Researcher: The site on this target poses an awkward chemical problem. Greasy side chains and a proline sit among arginines and acids, so a binder has to bury oil without stranding charge, and answer charge without spoiling the oily contacts. The target is a clan AA aspartic protease from the Bacteroidota/Chlorobiota group, possibly one domain of a longer protein. The starting binder is a nanobody, numbered here straight along its chain.

Target sequence: MGLIGRVTADREARIPLRVRLGEGTERDVDAVIDTGFNGVLGLPTRLIEELGFARVGRERMLLANGEFHFARIYRAIVDLEDRACSVRAVEAGEPLAGMGLLWEHELCIQCIDGGQVDLERLS

Starting nanobody: QVQLQESGGGLVQAGGSLRLSCAASGSLSGMRALTWYRQAPGKQREWVATMLLYGITNYASSVEGRFTLSRDNAKNTVYLQMNSLKPEDTAVYYCNLIRKRQQYWGQGTQVTVSS

A model of the two together, with the target as the first chain:
Amino acid sequence: MGLIGRVTADREARIPLRVRLGEGTERDVDAVIDTGFNGVLGLPTRLIEELGFARVGRERMLLANGEFHFARIYRAIVDLEDRACSVRAVEAGEPLAGMGLLWEHELCIQCIDGGQVDLERLS
Amino acid sequence: QVQLQESGGGLVQAGGSLRLSCAASGSLSGMRALTWYRQAPGKQREWVATMLLYGITNYASSVEGRFTLSRDNAKNTVYLQMNSLKPEDTAVYYCNLIRKRQQYWGQGTQVTVSS
Repeated sequence: MGLIGRVTADREARIPLRVRLGEGTERDVDAVIDTGFNGVLGLPTRLIEELGFARVGRERMLLANGEFHFARIYRAIVDLEDRACSVRAVEAGEPLAGMGLLWEHELCIQCIDGGQVDLERLS
Repeated sequence: QVQLQESGGGLVQAGGSLRLSCAASGSLSGMRALTWYRQAPGKQREWVATMLLYGITNYASSVEGRFTLSRDNAKNTVYLQMNSLKPEDTAVYYCNLIRKRQQYWGQGTQVTVSS
């Protein structure tokens, strides 16, 4: 069972995700698909602070310019299809869906304003 | 099988309002997307607005701020509230439902906005 999203006028492909901390408060976000991000999930600082996500580590990331940056890592739960998945989230400027989230799915994007984004699990 | 029925179209003066309904023959549970498209004579079909999972909505720039999606799960219906209508909004409006990897289309409802 897959997810349906939309391409925005700003030329971003987005999908709806439900993100939460454990059994508590949840938030629905319209996450940008970023195939250049090999992690699972990016979350904006404001959301991390509002929901109180637990910091679980720090990771050194290689930037495109060859320099390293340390990113804070948090534990989050994302609802995927029929199951809640415990995932690692990095701090980001906006909600991101990376290749780790897309893994084992087929992604189809109609790259036009309002174009459909279709994310379907490979069987 | 899910069947879709659009209603609420009609003739309205510019600046007026209409509310379109897309009623499904079964539960909207499992809906991945419900989308309104419109097609004016001699033009290609145009995306208008989409309701996604978790109530996330997206609108074409030409209608944003004037059109609003809402849903009534008890009636298995999604509404398109259209305010501040312009003659350019004249078209046949179609709803499209994506559920469980299947697409369903309604037959359309005519909206005519007179100047």

Modeller: One caution first: the structures and the binding outcomes here are all computed, and nothing has been measured. Each variant is compared with the running best, which for now is the starting nanobody.

Researcher: Then begin in CDR2. What's the predicted binding outcome of leucine 53 to lysine?

Modeller: A reduction, a plain one. In the running best, the binder's Leu53 packs against the target's Pro16. The model can't place Lys53 with any confidence. A likely reason is that a charged chain is a poor swap for an oily one beside proline. Leucine stays.

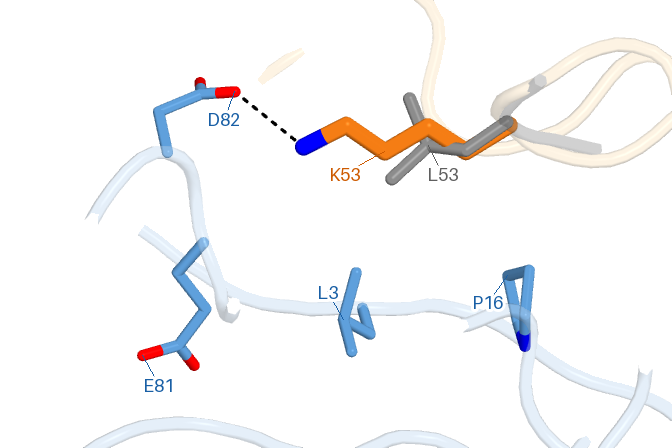
Leucine 53 to lysine, with the old side chain in gray, the new one in orange and the target's Leu3, Pro16, Glu81 and Asp82 in blue. Dashes in these pictures mark polar contacts in a single prediction; the text follows the consensus of the predictions, so the two can differ.

Researcher: Is the leucine 52 to glycine variant worse at binding the target than the running best?

Modeller: Yes, it is predicted to be plainly worse. The binder's Leu52 rests on the target's Ile4, Gly5 and Pro16. Glycine has no side chain to fill that space, which probably accounts for the loss, though the variant's own pose is uncertain. Leu52 is kept.

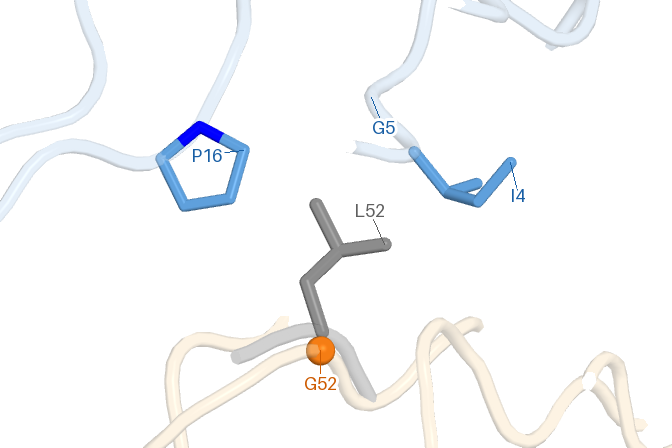
Leucine 52 to glycine, laid onto the earlier design's pose, near the target's Ile4, Gly5 and Pro16.

Researcher: Now CDR1. Is the arginine 32 to lysine variant predicted to be the better binder here?

Modeller: Yes, predicted better, and by a large margin. Arg32 packs on the target's Met1, Gly2 and Ile4 and hydrogen-bonds to the backbone of Gly2. Lys32 keeps the packing on Gly2 and Ile4, reaches the backbone of both Met1 and Gly2, and adds a salt bridge with the target's Glu81. The positive charge is retained, and the extra polar contacts may explain the gain. This variant becomes the running best.

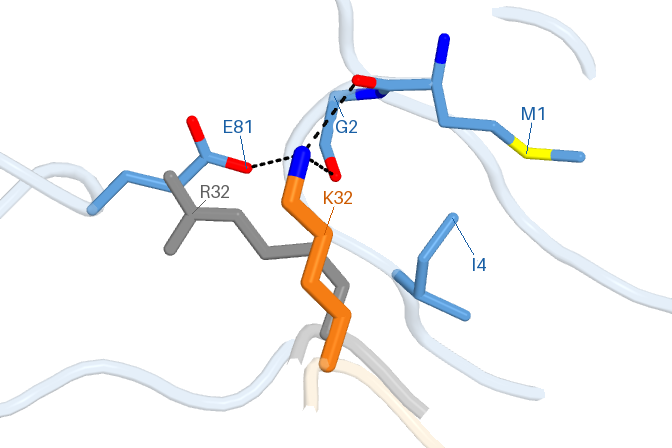
Arginine 32 to lysine, with the target's Met1, Gly2, Ile4 and Glu81.

Researcher: With Lys32 in place, would ordering glutamine 103 to leucine give me a better binder than I have now?

Modeller: No, a worse binder, and the predicted drop is large. Gln103, in CDR3, packs on the target's Met1. Leu103 makes no lasting contact with the target. Leucine can't offer glutamine's polar group, but whether that matters here is unclear, since the contact being lost is a packing one. Glutamine stays.

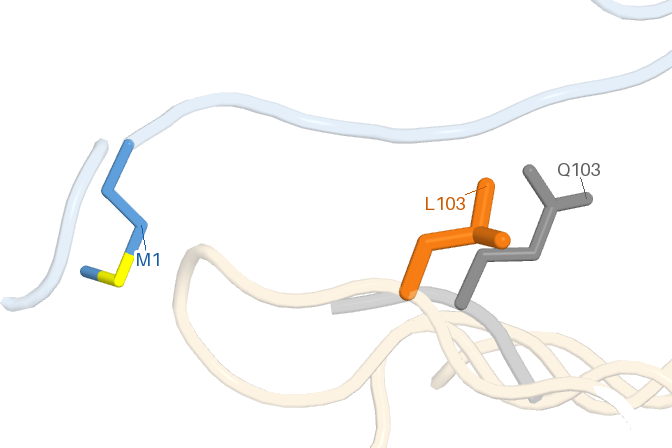
Glutamine 103 to leucine, beside the target's Met1.

Researcher: What's the binding outcome of threonine 50 to leucine?

Modeller: A large reduction, according to the prediction. Thr50 in CDR2 both packs on the target's Arg6 and hydrogen-bonds to it. Leu50 has no confident placement. Leucine can't form a side-chain hydrogen bond, so Arg6 probably loses a polar partner. Threonine is retained.

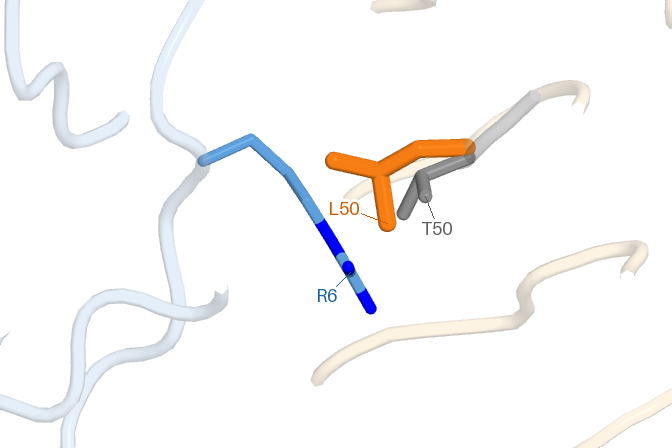
Threonine 50 to leucine, laid onto the earlier design's pose, facing the target's Arg6.

Researcher: Back to position 52 with something oily. Is the leucine 52 to methionine variant worse at binding the target than the running best?

Modeller: Yes, it is worse in the predictions, by a plain margin. Met52 still packs on the target's Gly5 and Pro16 but gives up Ile4. The binder's Asn58 picks up packing on Arg6, which evidently doesn't compensate. Methionine is oily too, so the likelier issue is fit: its longer, unbranched chain seems to fill this spot less well. Leu52 remains.

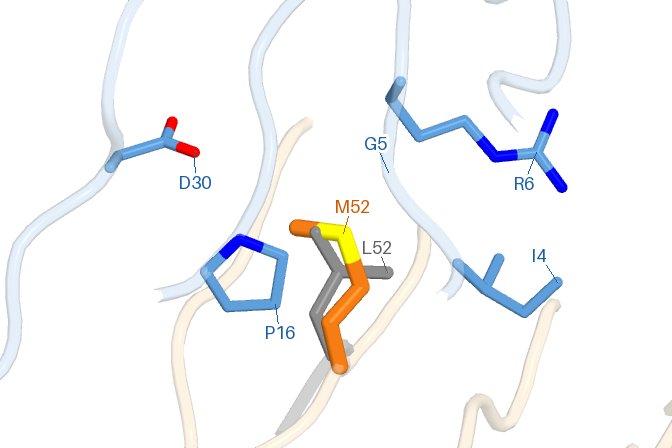
Leucine 52 to methionine, with the target's Ile4, Gly5, Arg6, Pro16 and Asp30.

Researcher: Is the arginine 101 to lysine variant predicted to be the better binder here?

Modeller: Yes, predicted better, by a plain margin, and the contacts don't say why. Arg101 in CDR3 hydrogen-bonds to the backbone of the target's Met1 and forms a salt bridge with its Glu120. Lys101 keeps the positive charge but makes only slight contact with either residue. On contacts alone I would expect a loss, so I leave this one unexplained. Lys101 joins Lys32 in the running best.

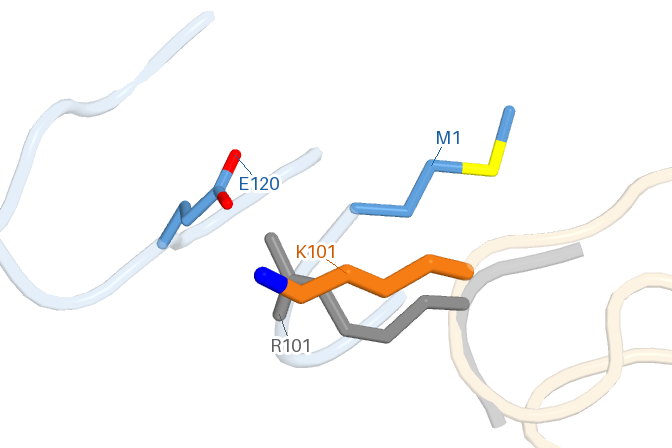
Arginine 101 to lysine, near the target's Met1 and Glu120.

Researcher: Would ordering alanine 33 to proline give me a better binder than I have now?

Modeller: No, a much worse binder, as predicted. Ala33 in CDR1 is a small residue packed on the target's Ile4, and Pro33 has no reliable pose. Proline restricts the backbone, so it may disturb the loop that presents this contact. Alanine stays.

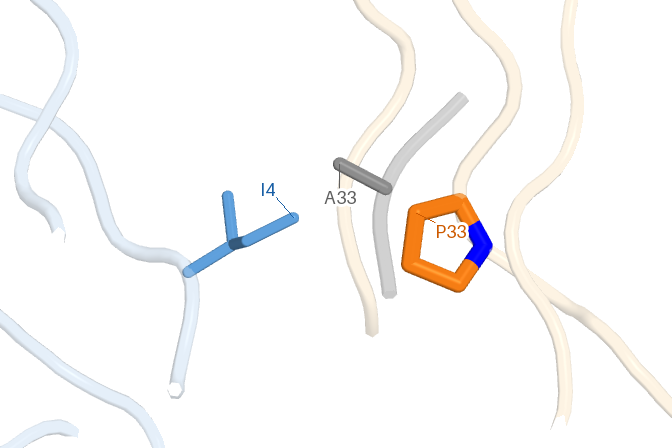
Alanine 33 to proline, beside the target's Ile4.

Researcher: What's the binding outcome of tyrosine 54 to asparagine?

Modeller: A large predicted reduction. Tyr54 in CDR2 lies across the target's Pro16, Leu17, Arg18 and Asp28, a broad set of contacts for one side chain. The model has no trustworthy position for Asn54. Asparagine is smaller and has no ring, so it probably can't cover the same surface. Tyrosine is kept.

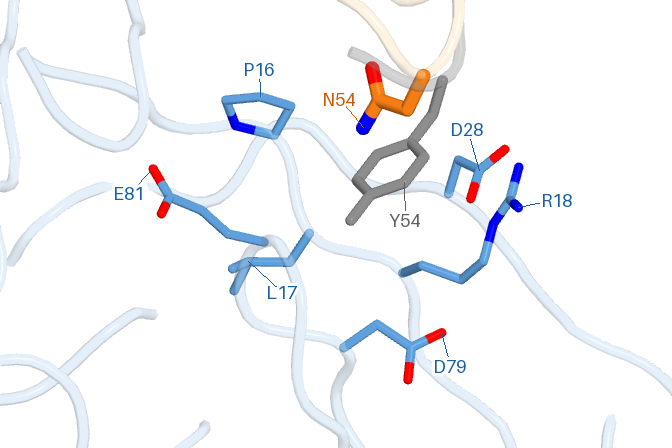
Tyrosine 54 to asparagine, laid onto the earlier design's pose, with the target's Pro16, Leu17, Arg18, Asp28, Asp79 and Glu81.

Researcher: Position 52 again, now with a charge. Is the leucine 52 to aspartate variant worse at binding the target than the running best?

Modeller: Yes, it is predicted to be far worse. Leu52's packing on the target's Ile4, Gly5 and Pro16 gives way to a side chain the model can't settle. Putting a negative charge where an oily residue was buried is the probable fault. Leucine holds its place.

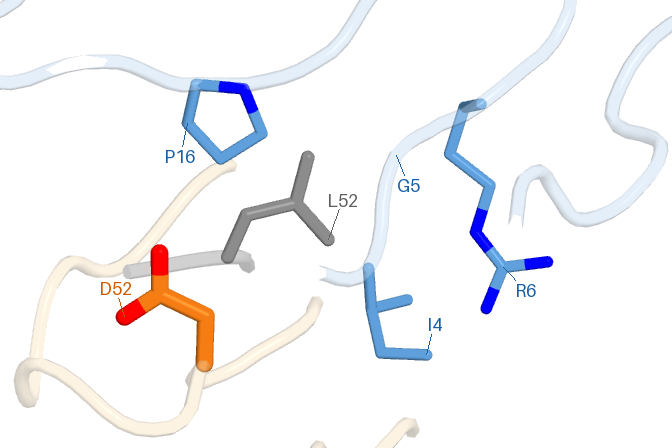
Leucine 52 to aspartate, with the target's Ile4, Gly5, Arg6 and Pro16.

Researcher: Is the asparagine 58 to serine variant predicted to be the better binder here?

Modeller: No, predicted worse, with a large drop. Asn58 in CDR2 packs on the target's Arg6 and hydrogen-bonds to its Asp30. Ser58 keeps the Arg6 packing but loses the bond to Asp30, perhaps because serine is shorter. The salt bridge between the binder's Lys32 and the target's Glu81 also disappears, so the blame may be shared. Asparagine stays.

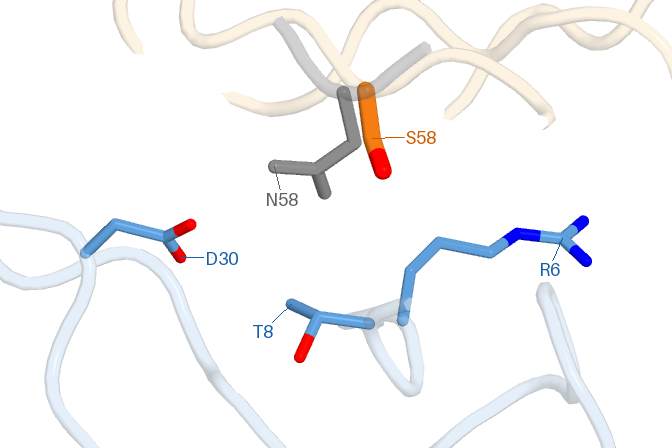
Asparagine 58 to serine, with the target's Arg6, Thr8 and Asp30.

Researcher: Would ordering threonine 35 to arginine give me a better binder than I have now?

Modeller: No, a much worse binder, by the model's reckoning. Thr35 in CDR1 hydrogen-bonds to the target's Arg6. Arg35 has no dependable pose. It brings a second positive charge, and a far bulkier chain, towards an arginine, so repulsion is a reasonable suspect. Threonine remains.

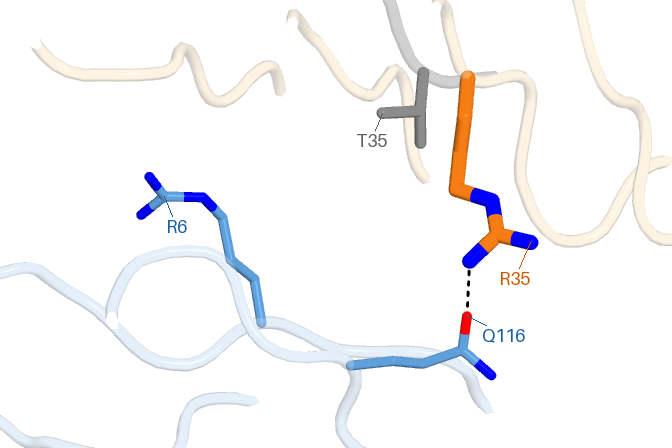
Threonine 35 to arginine, near the target's Arg6 and Gln116.

Researcher: What's the binding outcome of asparagine 58 to leucine?

Modeller: A reduction, and a large one in the predictions. Leu58 still packs on the target's Arg6, but it can't hydrogen-bond to Asp30 through its side chain. Contacts elsewhere thin out too: the binder's Lys32 no longer packs on Ile4, and its Ile56 leaves Asp28 and Val29. As with serine, packing on Arg6 doesn't rescue the variant. Asn58 is retained.

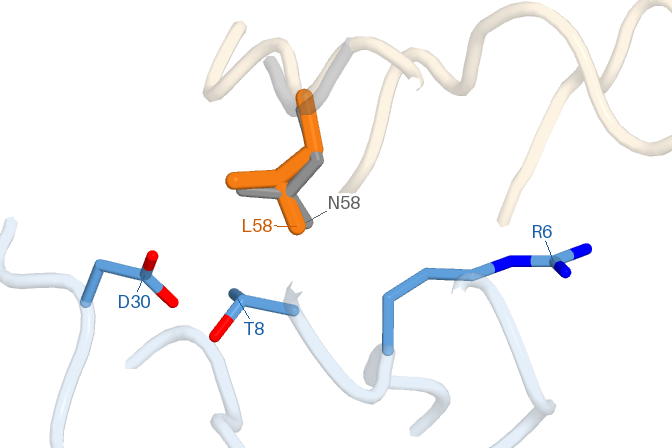
Asparagine 58 to leucine, with the target's Arg6, Thr8 and Asp30.

Researcher: Histidine is at least aromatic. Is the tyrosine 54 to histidine variant worse at binding the target than the running best?

Modeller: Yes, it is far worse as predicted. The contacts of Tyr54 with the target's Pro16, Leu17, Arg18 and Asp28 are replaced by a side chain with no confident position. Histidine is aromatic but smaller and more polar than tyrosine, so a ring alone doesn't seem to be enough. Tyr54 stays.

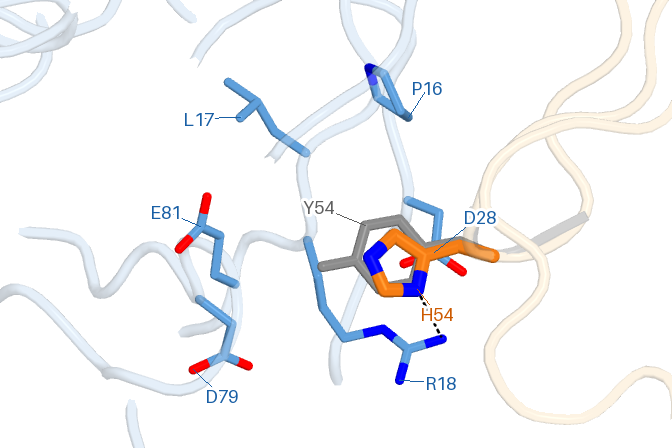
Tyrosine 54 to histidine, with the target's Pro16, Leu17, Arg18, Asp28, Asp79 and Glu81.

Researcher: Is the glutamine 103 to phenylalanine variant predicted to be the better binder here?

Modeller: No, predicted much worse. Phe103 does pack on the target's Met1, just as Gln103 does, so the local contact survives. What goes is Lys32's set of polar contacts: its hydrogen bonds to the backbone of Met1 and Gly2, and its salt bridge with Glu81. Phenylalanine's bulk may be disturbing that neighbouring network. Glutamine stays.

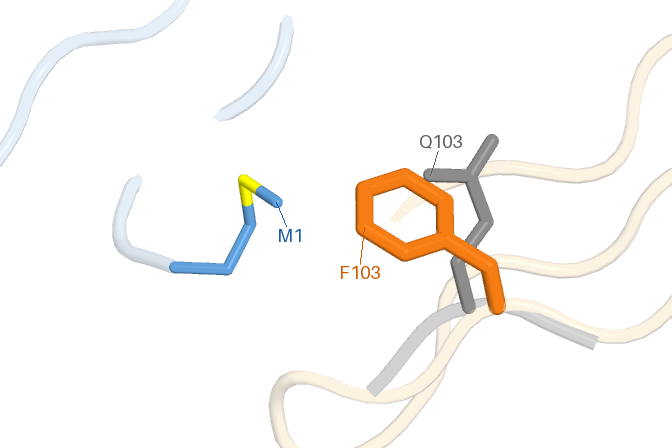
Glutamine 103 to phenylalanine, beside the target's Met1.

Researcher: Would ordering glutamine 103 to lysine give me a better binder than I have now?

Modeller: No, a far worse binder, the predictions say. Lys103 finds no stable contact with the target. Lys32 loses its hydrogen bond to the Met1 backbone and its salt bridge with Glu81, and the binder's Ile98 comes off Met1. A second positive charge close to Lys32 could be unwelcome. Gln103 is kept.

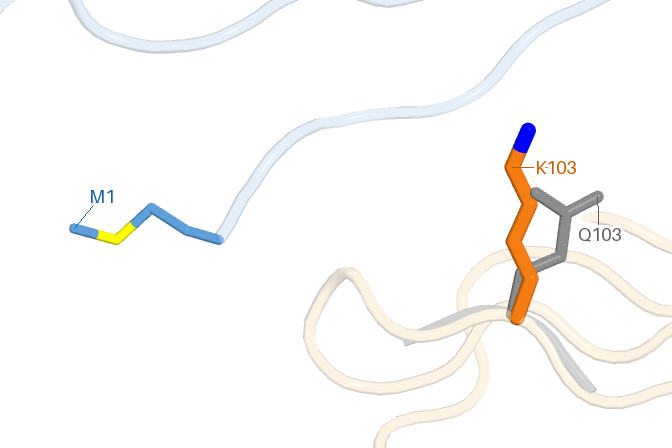
Glutamine 103 to lysine, beside the target's Met1.

Researcher: What's the binding outcome of isoleucine 56 to glutamate?

Modeller: A large reduction, again as a prediction. Ile56 in CDR2 packs on the target's Pro16, Asp28, Val29 and Asp30. Glu56 can't be placed confidently. It would bring a negative charge towards two aspartates, so repulsion probably contributes. Isoleucine stays.

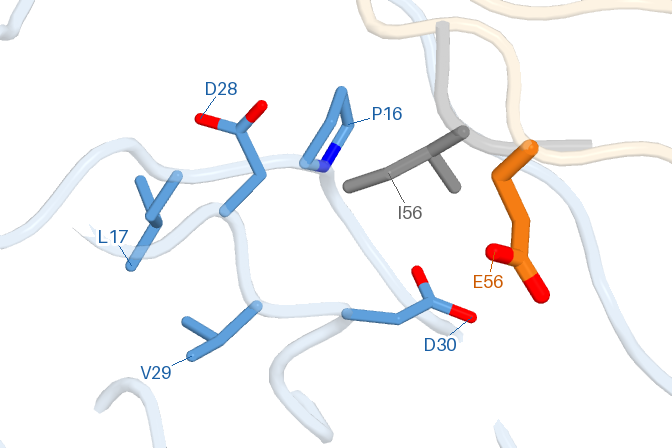
Isoleucine 56 to glutamate, with the target's Pro16, Leu17, Asp28, Val29 and Asp30.

Researcher: Is the asparagine 58 to histidine variant worse at binding the target than the running best?

Modeller: No, it is better, by a plain predicted margin. His58 keeps the packing on the target's Arg6 and the hydrogen bond to Asp30, and adds packing on Arg14. Its larger ring, still able to hydrogen-bond, plausibly explains the gain. There is a cost: Lys32 loses its salt bridge with Glu81, and Ile56 its packing on Asp28. His58 is carried forward.

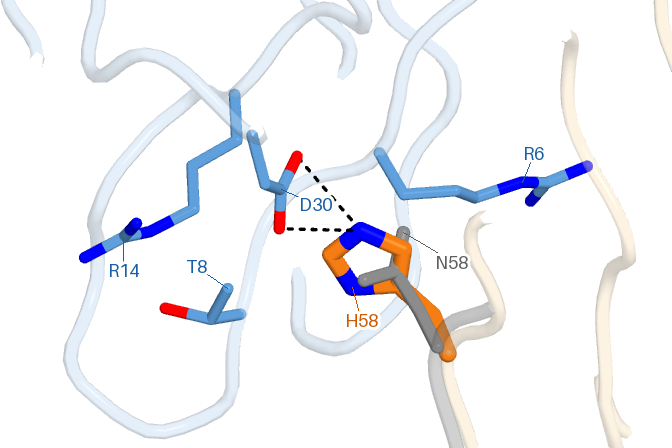
Asparagine 58 to histidine, with the target's Arg6, Thr8, Arg14 and Asp30.

Researcher: So where does that leave the design?

Modeller: The overall best carries three substitutions, Lys32, His58 and Lys101, and is predicted to bind far better than the starting nanobody.

Final nanobody: QVQLQESGGGLVQAGGSLRLSCAASGSLSGMKALTWYRQAPGKQREWVATMLLYGITHYASSVEGRFTLSRDNAKNTVYLQMNSLKPEDTAVYYCNLIRKKQQYWGQGTQVTVSS

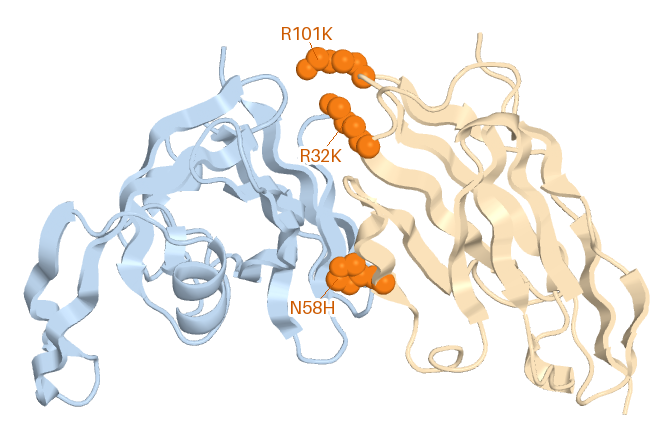
The whole final complex, target in pale blue and binder in pale orange, with the side chains that differ from the start as orange spheres.

Researcher: What does this target want from a binder?

Modeller: The predictions favor an oily CDR2 face with polar groups around it. Against the target's Ile4, Gly5 and Pro16, keep leucine at 52: glycine, methionine and aspartate all cost predicted binding. Leu53 also belongs on Pro16, where lysine does poorly. Position 54 wants the full tyrosine, since neither asparagine nor histidine stands in for it. Keep Ile56 oily, and avoid negative charge there, close to Asp28 and Asp30.

The target's Arg6 calls for modest polar partners, Thr35 and Thr50; avoid a bulky positive chain at 35 or a purely oily one at 50. Position 58 should hydrogen-bond to Asp30 while packing on Arg6. Histidine and asparagine do both, while serine and leucine manage only the packing.

Near the target's first residues, favor lysine at 32, small alanine at 33 and glutamine at 103, where leucine, phenylalanine and lysine all fail in the predictions. Lys32's backbone contacts persist in the final model but its salt bridge with Glu81 doesn't, so don't rest the design on that bridge. Lysine at 101 is favored too, for reasons the contacts don't reveal.